The target is tRNA-specific adenosine deaminase from Gammaproteobacteria.

Target sequence: MIAAFEQARNAALIDEVPVGCIIALNDRIISVGSNKCISKSSPIRHAEIEAIEAACTILKNYRLPDTSIYVTLEPCHMCCMAIVNARIENLYFGAKEPKTGAVVSVDNFLDKEFLNHKVNYSGGYMERESSELLKDFFATRRKI

Starting minibinder sequence: QTYRQAIIQRARDGLATEEDRTVARATMEMFRDKVEGGGKYDENRPGVQEALTMIRLVLPDEQ

The two are predicted to dock like this:
């Protein structure tokens, strides 16, 4: 989680949405992602999507079995489904996203029986730090 | 930042790991993508300077 949070901080330093993500295999970081929706003019390039695509390229596989994904903000429904499609084993997240967070906030999406893969998940990792970073980022921009 | 300063110190000692390179490359790509997307960032901001130093030391052949 520390490496994912540092990516979120780096994003904030250059005025990008401060969400960071890493994927690990055998306790080693194999990919890192950050939100690129603004820089790439893309509605789907969330930190999780960037990290998943990078990991798949590195492993030369469209599936990421036995991996863990660490993200500083609770995933939305799009990213949860991407995690399921990638067959990622474990999800660890930081701050809850009360408006769109699909894991524990607005839904329990990863528990749905129609899914063909079960993801183990847990939140609250560096939750205060991640939430404060996001809050500070948007506060400096809302008055303009 | 203790995490990034540890990477910088390992790189100065010639001990940068593959994980350090993965993190540094992703950070370099984040900054590059910001500029390629038409944005800019303040290279003089202390946190940005430290991140650029990490990238320079960990990925010297990619500058």
């Amino acid at each position: 989680m520390i490496a994912a949070f540092e990516q979120a901080r780096n994003a904030a330093l250059i005025d990008e949405v401060p969400v960071g993500c890493i994927i690990a295999l055998n306790d080693r970081i194999i990919s890192v992602g950050s939100n690129k929706c603004i820089s790439k003019s893309s509605p789907i390039r969330h930190a999780e999507i960037e990290a998943i695509e990078a990991a798949c390229t590195i492993l030369k596989n469209y599936r990421l079995p036995d991996t863990s994904i660490y993200v500083t903000l609770e995933p939305c429904h799009m990213c949860c489904m991407a995690i399921v499609n990638a067959r990622i084993e474990n999800l660890y997240f930081g701050a809850k996203e009360p408006k769109t967070g699909a894991v524990v906030s607005v839904d329990n999406f990863l528990d749905k029986e129609f899914l063909n893969h079960k993801v183990n998940y847990s939140g609250g990792y560096m939750e205060r730090e991640s939430s404060e970073l996001l809050k500070d980022f948007f506060a400096t921009r809302r008055k303009i | 930042q203790t995490y990034r300063q540890a990477i910088i110190q390992r790189a100065r000692d010639g001990l940068a790991t593959e994980e350090d390179r993965t993190v540094a490359r992703a950070t370099m790509e984040m900054f590059r993508d910001k500029v390629e997307g038409g944005g800019k960032y303040d290279e003089n901001r202390p946190g940005v300077q430290e991140a650029l130093t990490m990238i320079r030391l960990v990925l010297p052949d990619e500058q």

All structures and binding outcomes here were predicted from models of the target and binder together, rather than measured.

## Design 1: K34R and G37N

The first design combined K34R with G37N and underperformed the starting sequence in silico, so that sequence remained the template. The binder's Lys34 had gripped a target loop, hydrogen bonding to the backbone of Ile14 and Asp15 and forming a salt bridge with Glu16. Gly37 had only grazed the target's Ser39. Arginine keeps the charge but changes the shape of the tip, which may matter here, although the new complex was too uncertain to tell.

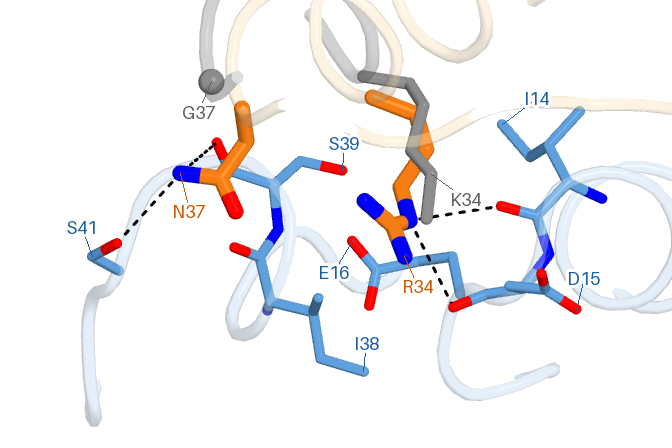
K34R and G37N near the target's Ile14, Asp15, Glu16 and Ser39, with old side chains in gray, new ones in orange and target residues in blue. These views use one predicted model apiece and draw its polar contacts as dashes; the text goes by what most predictions agree on, which may be fewer bonds.

## Design 2: R4D and V48W

With R4D and V48W, the modelled interface deteriorated sharply. In the template, Arg4 formed a salt bridge with the target's Glu6 and a hydrogen bond to its Asn10, while Val48 lightly touched target Leu13 and Ile14. No reliable placement emerged for the edited binder. Aspartate may have repelled Glu6, or tryptophan may have been too bulky.

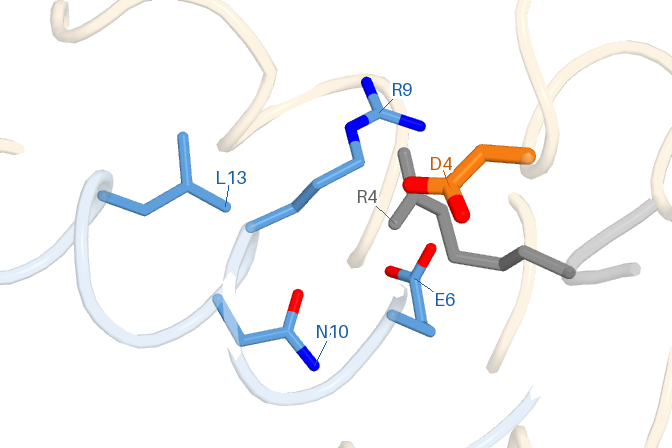
R4D beside the target's Glu6, Arg9, Asn10 and Leu13.

## Design 3: M30Y and R45S

Pairing M30Y with R45S was expected to reduce affinity greatly. Met30, on the binder's second helix, had nestled against the target's Gln7, Asn10, Ala11 and Ile14. Arg45, in a binder loop, had leaned on target Leu13 and hydrogen bonded to its backbone. A rigid tyrosine ring might not fit where flexible methionine did, but the binder's position was left unresolved.

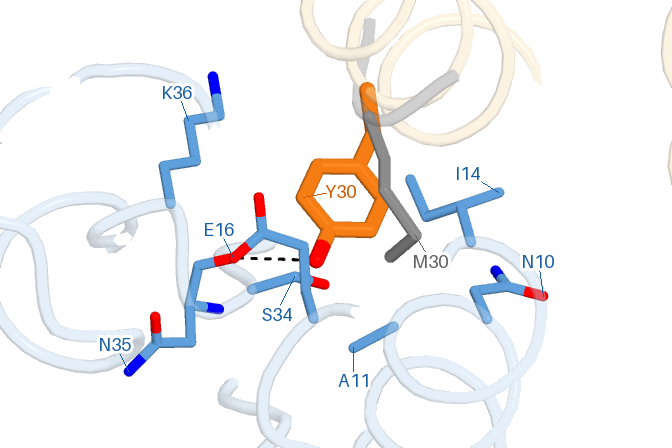
M30Y among the target's Asn10, Ala11, Ile14 and Ser34.

## Design 4: M30T and K34R

A design carrying M30T and K34R underperformed the template in silico and gave no trustworthy complex. Threonine is short and branched, so it probably could not reach across the target surface from Gln7 to Ile14 as methionine had. Arginine at binder position 34 had now featured in two setbacks, though never on its own.

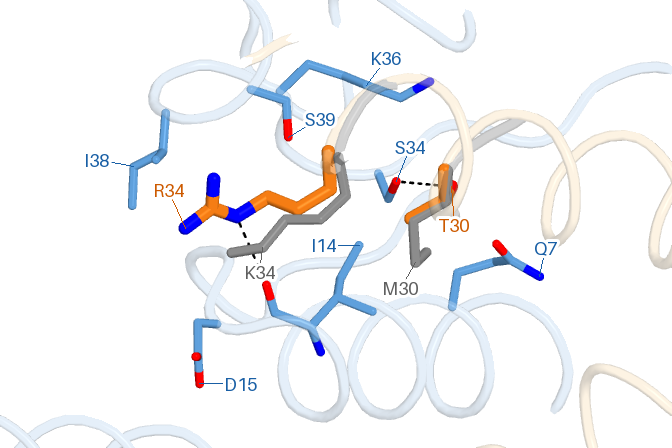
M30T and K34R near the target's Gln7, Ile14, Asp15 and Ser34.

## Design 5: T22V and V23F

T22V and V23F together were expected to enhance affinity greatly, and this design became the template. Val22 rested on the target's Ser31 just as threonine had. The visible difference lay at binder position 23, where valine had only skimmed the surface and phenylalanine now lay against the target's Ala3, Glu6, Gln7 and Val32. The ring seemed to fill a space between a target helix and strand, making it the likelier contributor. The binder's Thr27 also gained packing and a hydrogen bond with target Asn10.

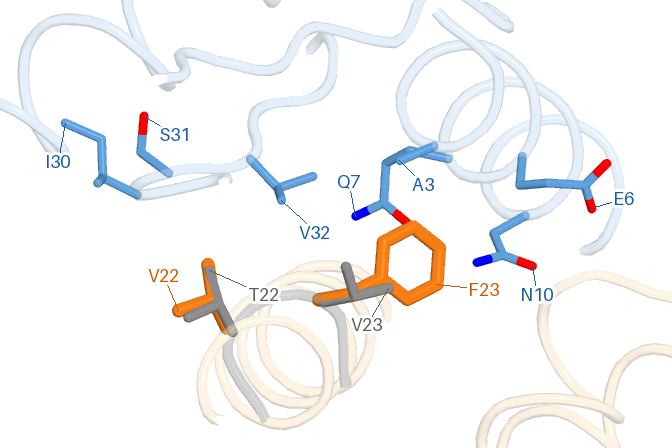
T22V and V23F with the target's Ala3, Glu6, Gln7, Ser31 and Val32.

## Design 6: F23L and E29K

After F23L and E29K, the modelled interface deteriorated badly. Leu23 reached the target's Ala3 and Ile29 but gave up the ring's packing with Glu6, Gln7 and Val32. Binder position 29, previously a glutamate just within reach of target Lys36, now put a positive charge near both Lys36 and Lys40. The binder's Glu19 and Val22 also lost their packing with target Arg28 and Ser31, respectively. Poorer fit and repulsion could both have contributed.

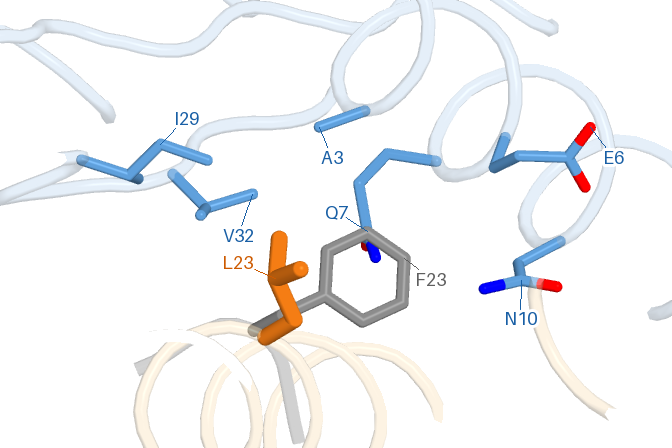
F23L among the target's Ala3, Glu6, Gln7, Ile29 and Val32.

## Design 7: R4N, E29D and R45S

The combination of R4N, E29D and R45S outperformed the template in silico and replaced it. Arg4 had by then been hydrogen bonding only to the target's Asn10, whereas Asn4 bonded to both Asn10 and Glu6 and also nestled against Glu6. An amide can donate and accept hydrogen bonds, which may suit this polar patch. Asp29 stayed in marginal contact with target Lys36.

There were apparent costs. Ser45 let go of target Leu13, the binder's Thr27 lost its hydrogen bond to Asn10, and its Glu50 came near the like-charged Glu6. Asn4 offered the clearest explanation for the net gain, but it was not tested alone.

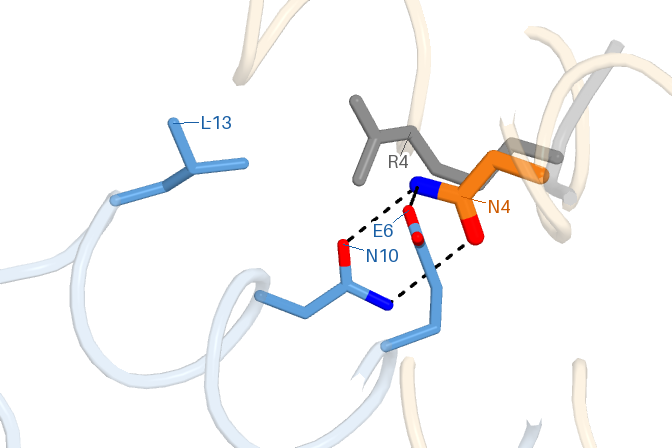
R4N beside the target's Glu6, Asn10 and Leu13.

## Design 8: F23I and G47A

F23I with G47A fell far short of the template in silico. Ile23 merely brushed the target's Ala3, Gln7, Ile29 and Val32, and the binder's Asn4 lost its hold on target Glu6 and Asn10. Ala47, on the third helix, did settle against target Leu13, which glycine had hardly reached. That small addition apparently could not offset the losses.

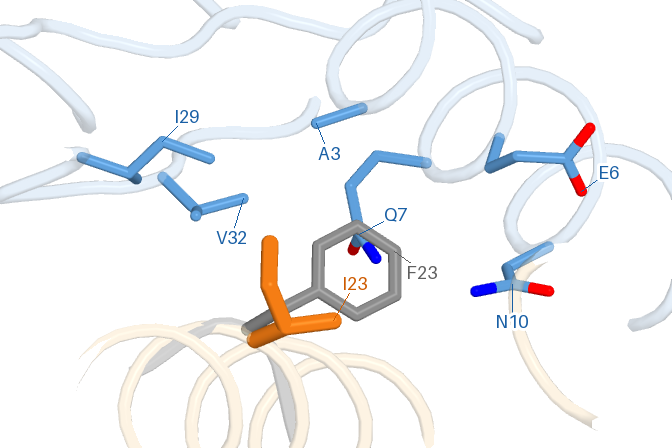
F23I near the target's Ala3, Gln7, Ile29 and Val32.

## Design 9: F23T and T27S

Introducing F23T and T27S was predicted to reduce affinity severely. Both edits shrank side chains on the binder's second helix, where Phe23 had covered a broad patch and Thr27 had hydrogen bonded to the target's Gln7 while resting on Asn10. Serine keeps the hydroxyl but lacks the methyl group. Lost packing is a plausible cause, though the model could not settle on a bound arrangement.

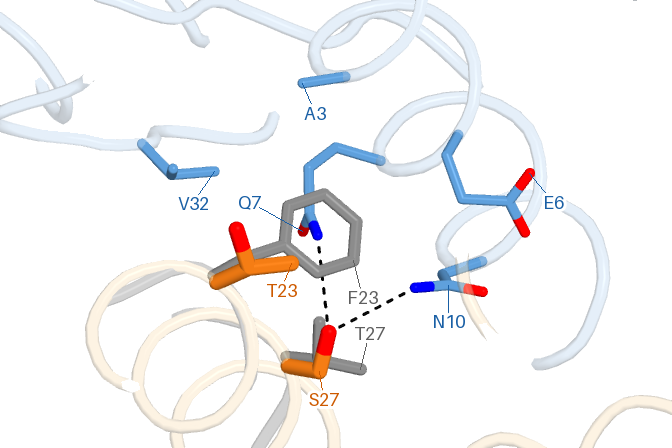
F23T and T27S with the target's Ala3, Glu6, Gln7, Asn10 and Val32.

## Design 10: E19K, A26I and D33G

This design brought together E19K, A26I and D33G, and it underperformed by a wide margin in silico. In the template, Glu19 lay along the target's Arg28 and Ile29, Ala26 sat against its Val32, and Asp33 formed salt bridges with its Lys36 and Lys40. The edits put a positive charge by an arginine, added bulk at a close contact and removed the salt-bridging carboxylate. With no dependable complex, their effects could not be separated.

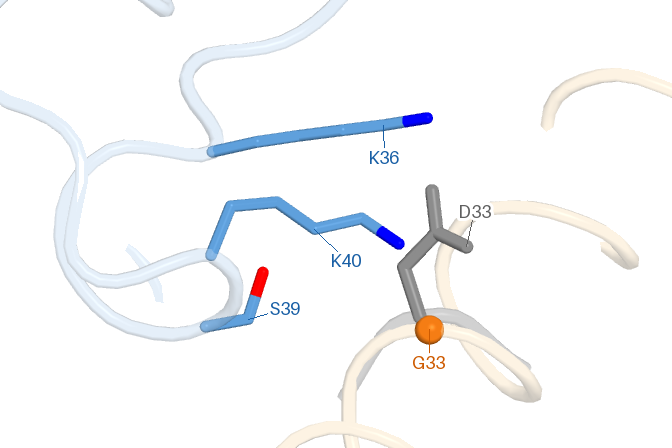
D33G near the target's Lys36, Ser39 and Lys40.

## Design 11: T2V and Y3H

The modelled interface deteriorated considerably with T2V and Y3H. Tyr3, on the binder's first helix, had covered the target's Ile2, Ala3 and Glu6, while the smaller, more polar histidine kept only Glu6. Val2 lost threonine's faint contact with target Glu6 and Arg9, and the neighboring Asn4 also came away from Glu6. This end of the binder seemed to benefit from the larger ring.

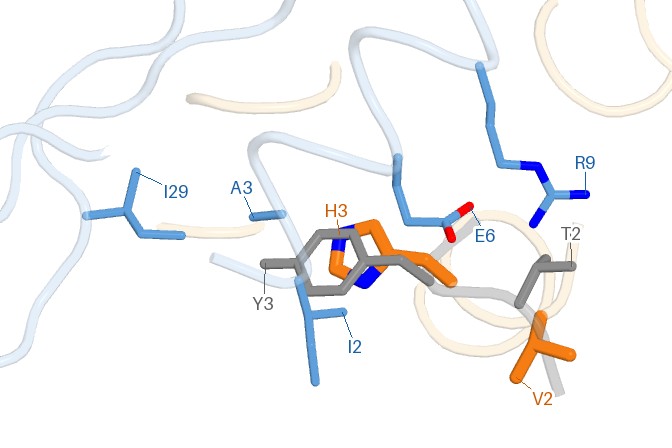
T2V and Y3H beside the target's Ile2, Ala3, Glu6 and Arg9.

## Design 12: F31H and Y41Q

F31H and Y41Q were expected to reduce affinity substantially. The binder's Phe31 and Tyr41 had both pressed against the target's Ile14. His31 now made only glancing contact, Gln41 made none that lasted, and the binder's Thr27 slipped off target Asn10. The greasy Ile14 side chain was probably shielded from water better by the original rings than by their polar replacements.

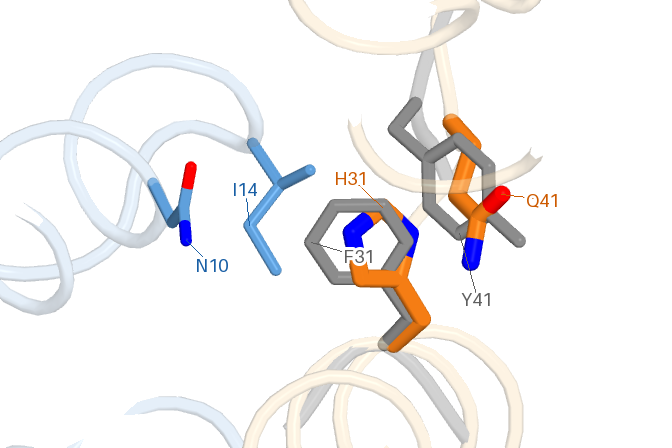
F31H and Y41Q near the target's Asn10 and Ile14.

## Design 13: N4H, D29A and K34Y

With N4H, D29A and K34Y, the binder heavily underperformed the template in silico. His4 kept the hydrogen bond to the target's Asn10 but lost Glu6, and Ala29 remained peripheral. Tyr34 still lay against target Ile14, yet lacked lysine's backbone hydrogen bonds and its salt bridge with Glu16. The acidic target loop seemed to call for a charged amine as well as packing.

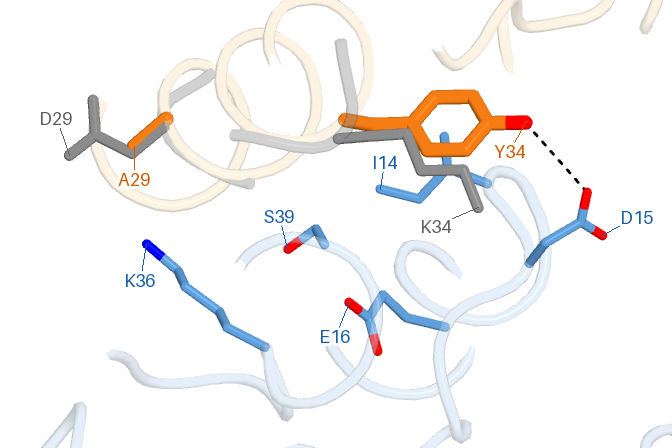
K34Y and D29A with the target's Ile14, Asp15, Glu16 and Lys36.

## Design 14: F23V and M30L

F23V and M30L made the modelled interface deteriorate steeply. Back as valine, binder position 23 again only skimmed the target's Gln7, Ile29 and Val32. Leu30 preserved methionine's contacts with target Asn10, Ala11, Ile14 and Ser34 but did not reach Gln7. Both edits thus withdrew packing from Gln7, suggesting that size and reach mattered as well as hydrophobicity.

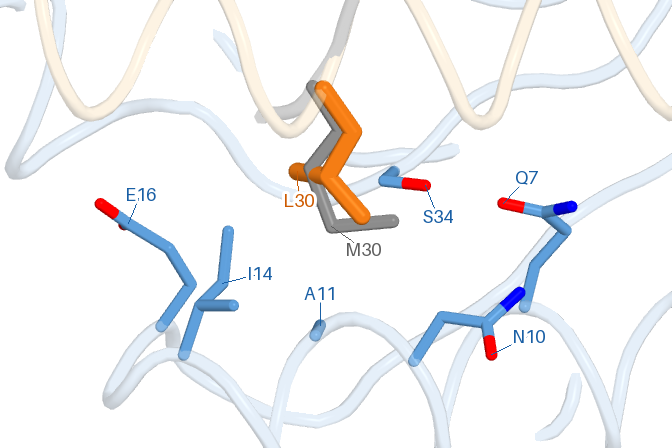
M30L among the target's Gln7, Asn10, Ala11, Ile14 and Ser34.

## Design 15: D33F and Y41P

For D33F with Y41P, the prediction was a large reduction in affinity. Phenylalanine could not replace Asp33's salt bridges with the target's Lys36 and Lys40. Proline removed the ring that had covered target Ile14 and may also have reshaped the binder's loop. These remained inferences, since the binder could not be placed with any certainty.

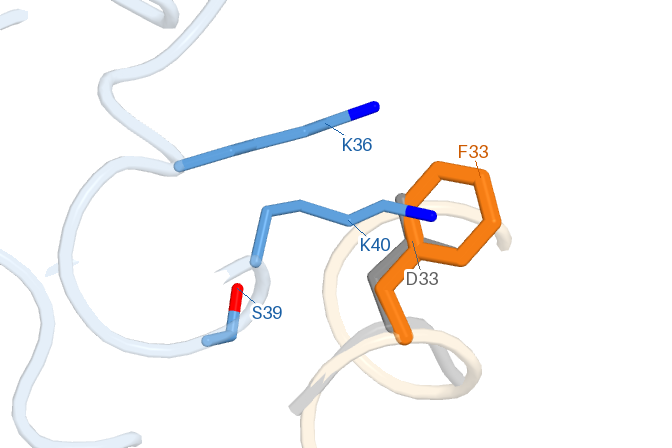
D33F beside the target's Lys36, Ser39 and Lys40.

## Design 16: F23R and D33L

The F23R and D33L design also lagged far behind the template in silico, and its bound geometry was unclear. Arginine introduced a charge where the binder's ring had lain against the target's Ala3 and Val32, while leucine offered no charge to the target's Lys36 and Lys40. Either mismatch might have been enough.

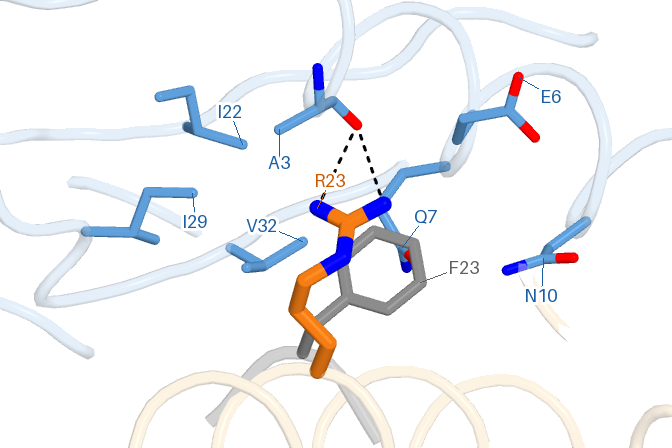
F23R among the target's Ala3, Glu6, Gln7 and Val32.

## Design 17: A6Q and K40R

A6Q and K40R were expected to enhance affinity, and both were kept. Neither Ala6 nor Gln6 in the binder held a steady contact with the target, and Arg40 lost lysine's slight touch on target Ile14. The binder's Asn4 did gain a backbone hydrogen bond to target Glu6, but the edited residues' own contacts did not explain the improvement.

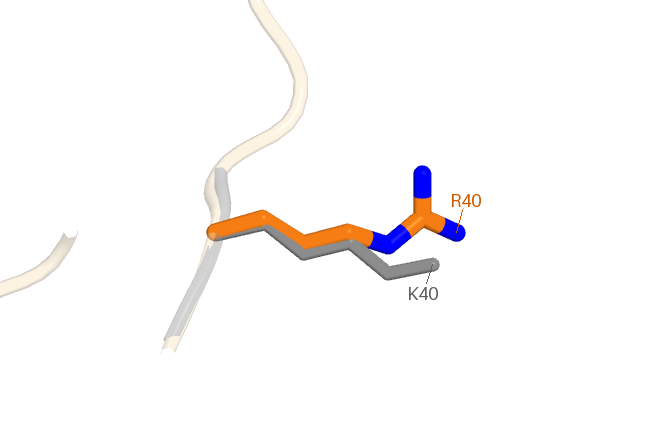
K40R, with no target residue close enough to be drawn.

## The resulting binder

Design 17 was the best overall, carrying R4N, A6Q, T22V, V23F, E29D, K40R and R45S. It far outperformed the starting sequence in silico, and its interface was modelled with confidence.

Final sequence: QTYNQQIIQRARDGLATEEDRVFARATMDMFRDKVEGGGRYDENSPGVQEALTMIRLVLPDEQ

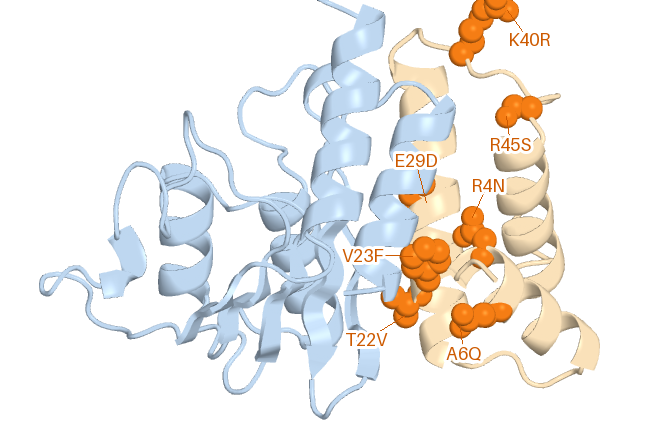
The whole final complex, with the target in pale blue, the binder in pale orange and side chains that differ from the start as orange spheres.

## What the target wants

The predictions favored a binder whose second helix carried most of the interface. They favored phenylalanine at binder position 23, spanning the target's Ala3, Glu6, Gln7 and Val32, and a long, flexible methionine at 30, reaching from target Gln7 to Ile14. The binder's small Ala26 and hydrogen-bonding Thr27 sat between them, while its Phe31 and Tyr41 covered target Ile14. On the first helix, Tyr3 supplied another broad ring and Asn4 an amide for the target's Glu6 and Asn10.

Complementary charges were favored too: binder Asp33 facing the target's Lys36 and Lys40, Lys34 facing its Asp15 and Glu16, and Glu19 beside its Arg28. Because edits always came in groups, each preference is an inference. Taken together, the models argued against replacing Phe23 with smaller or charged residues, making the other interface rings more polar, removing the salt bridges, or placing a positive charge near the target's lysines.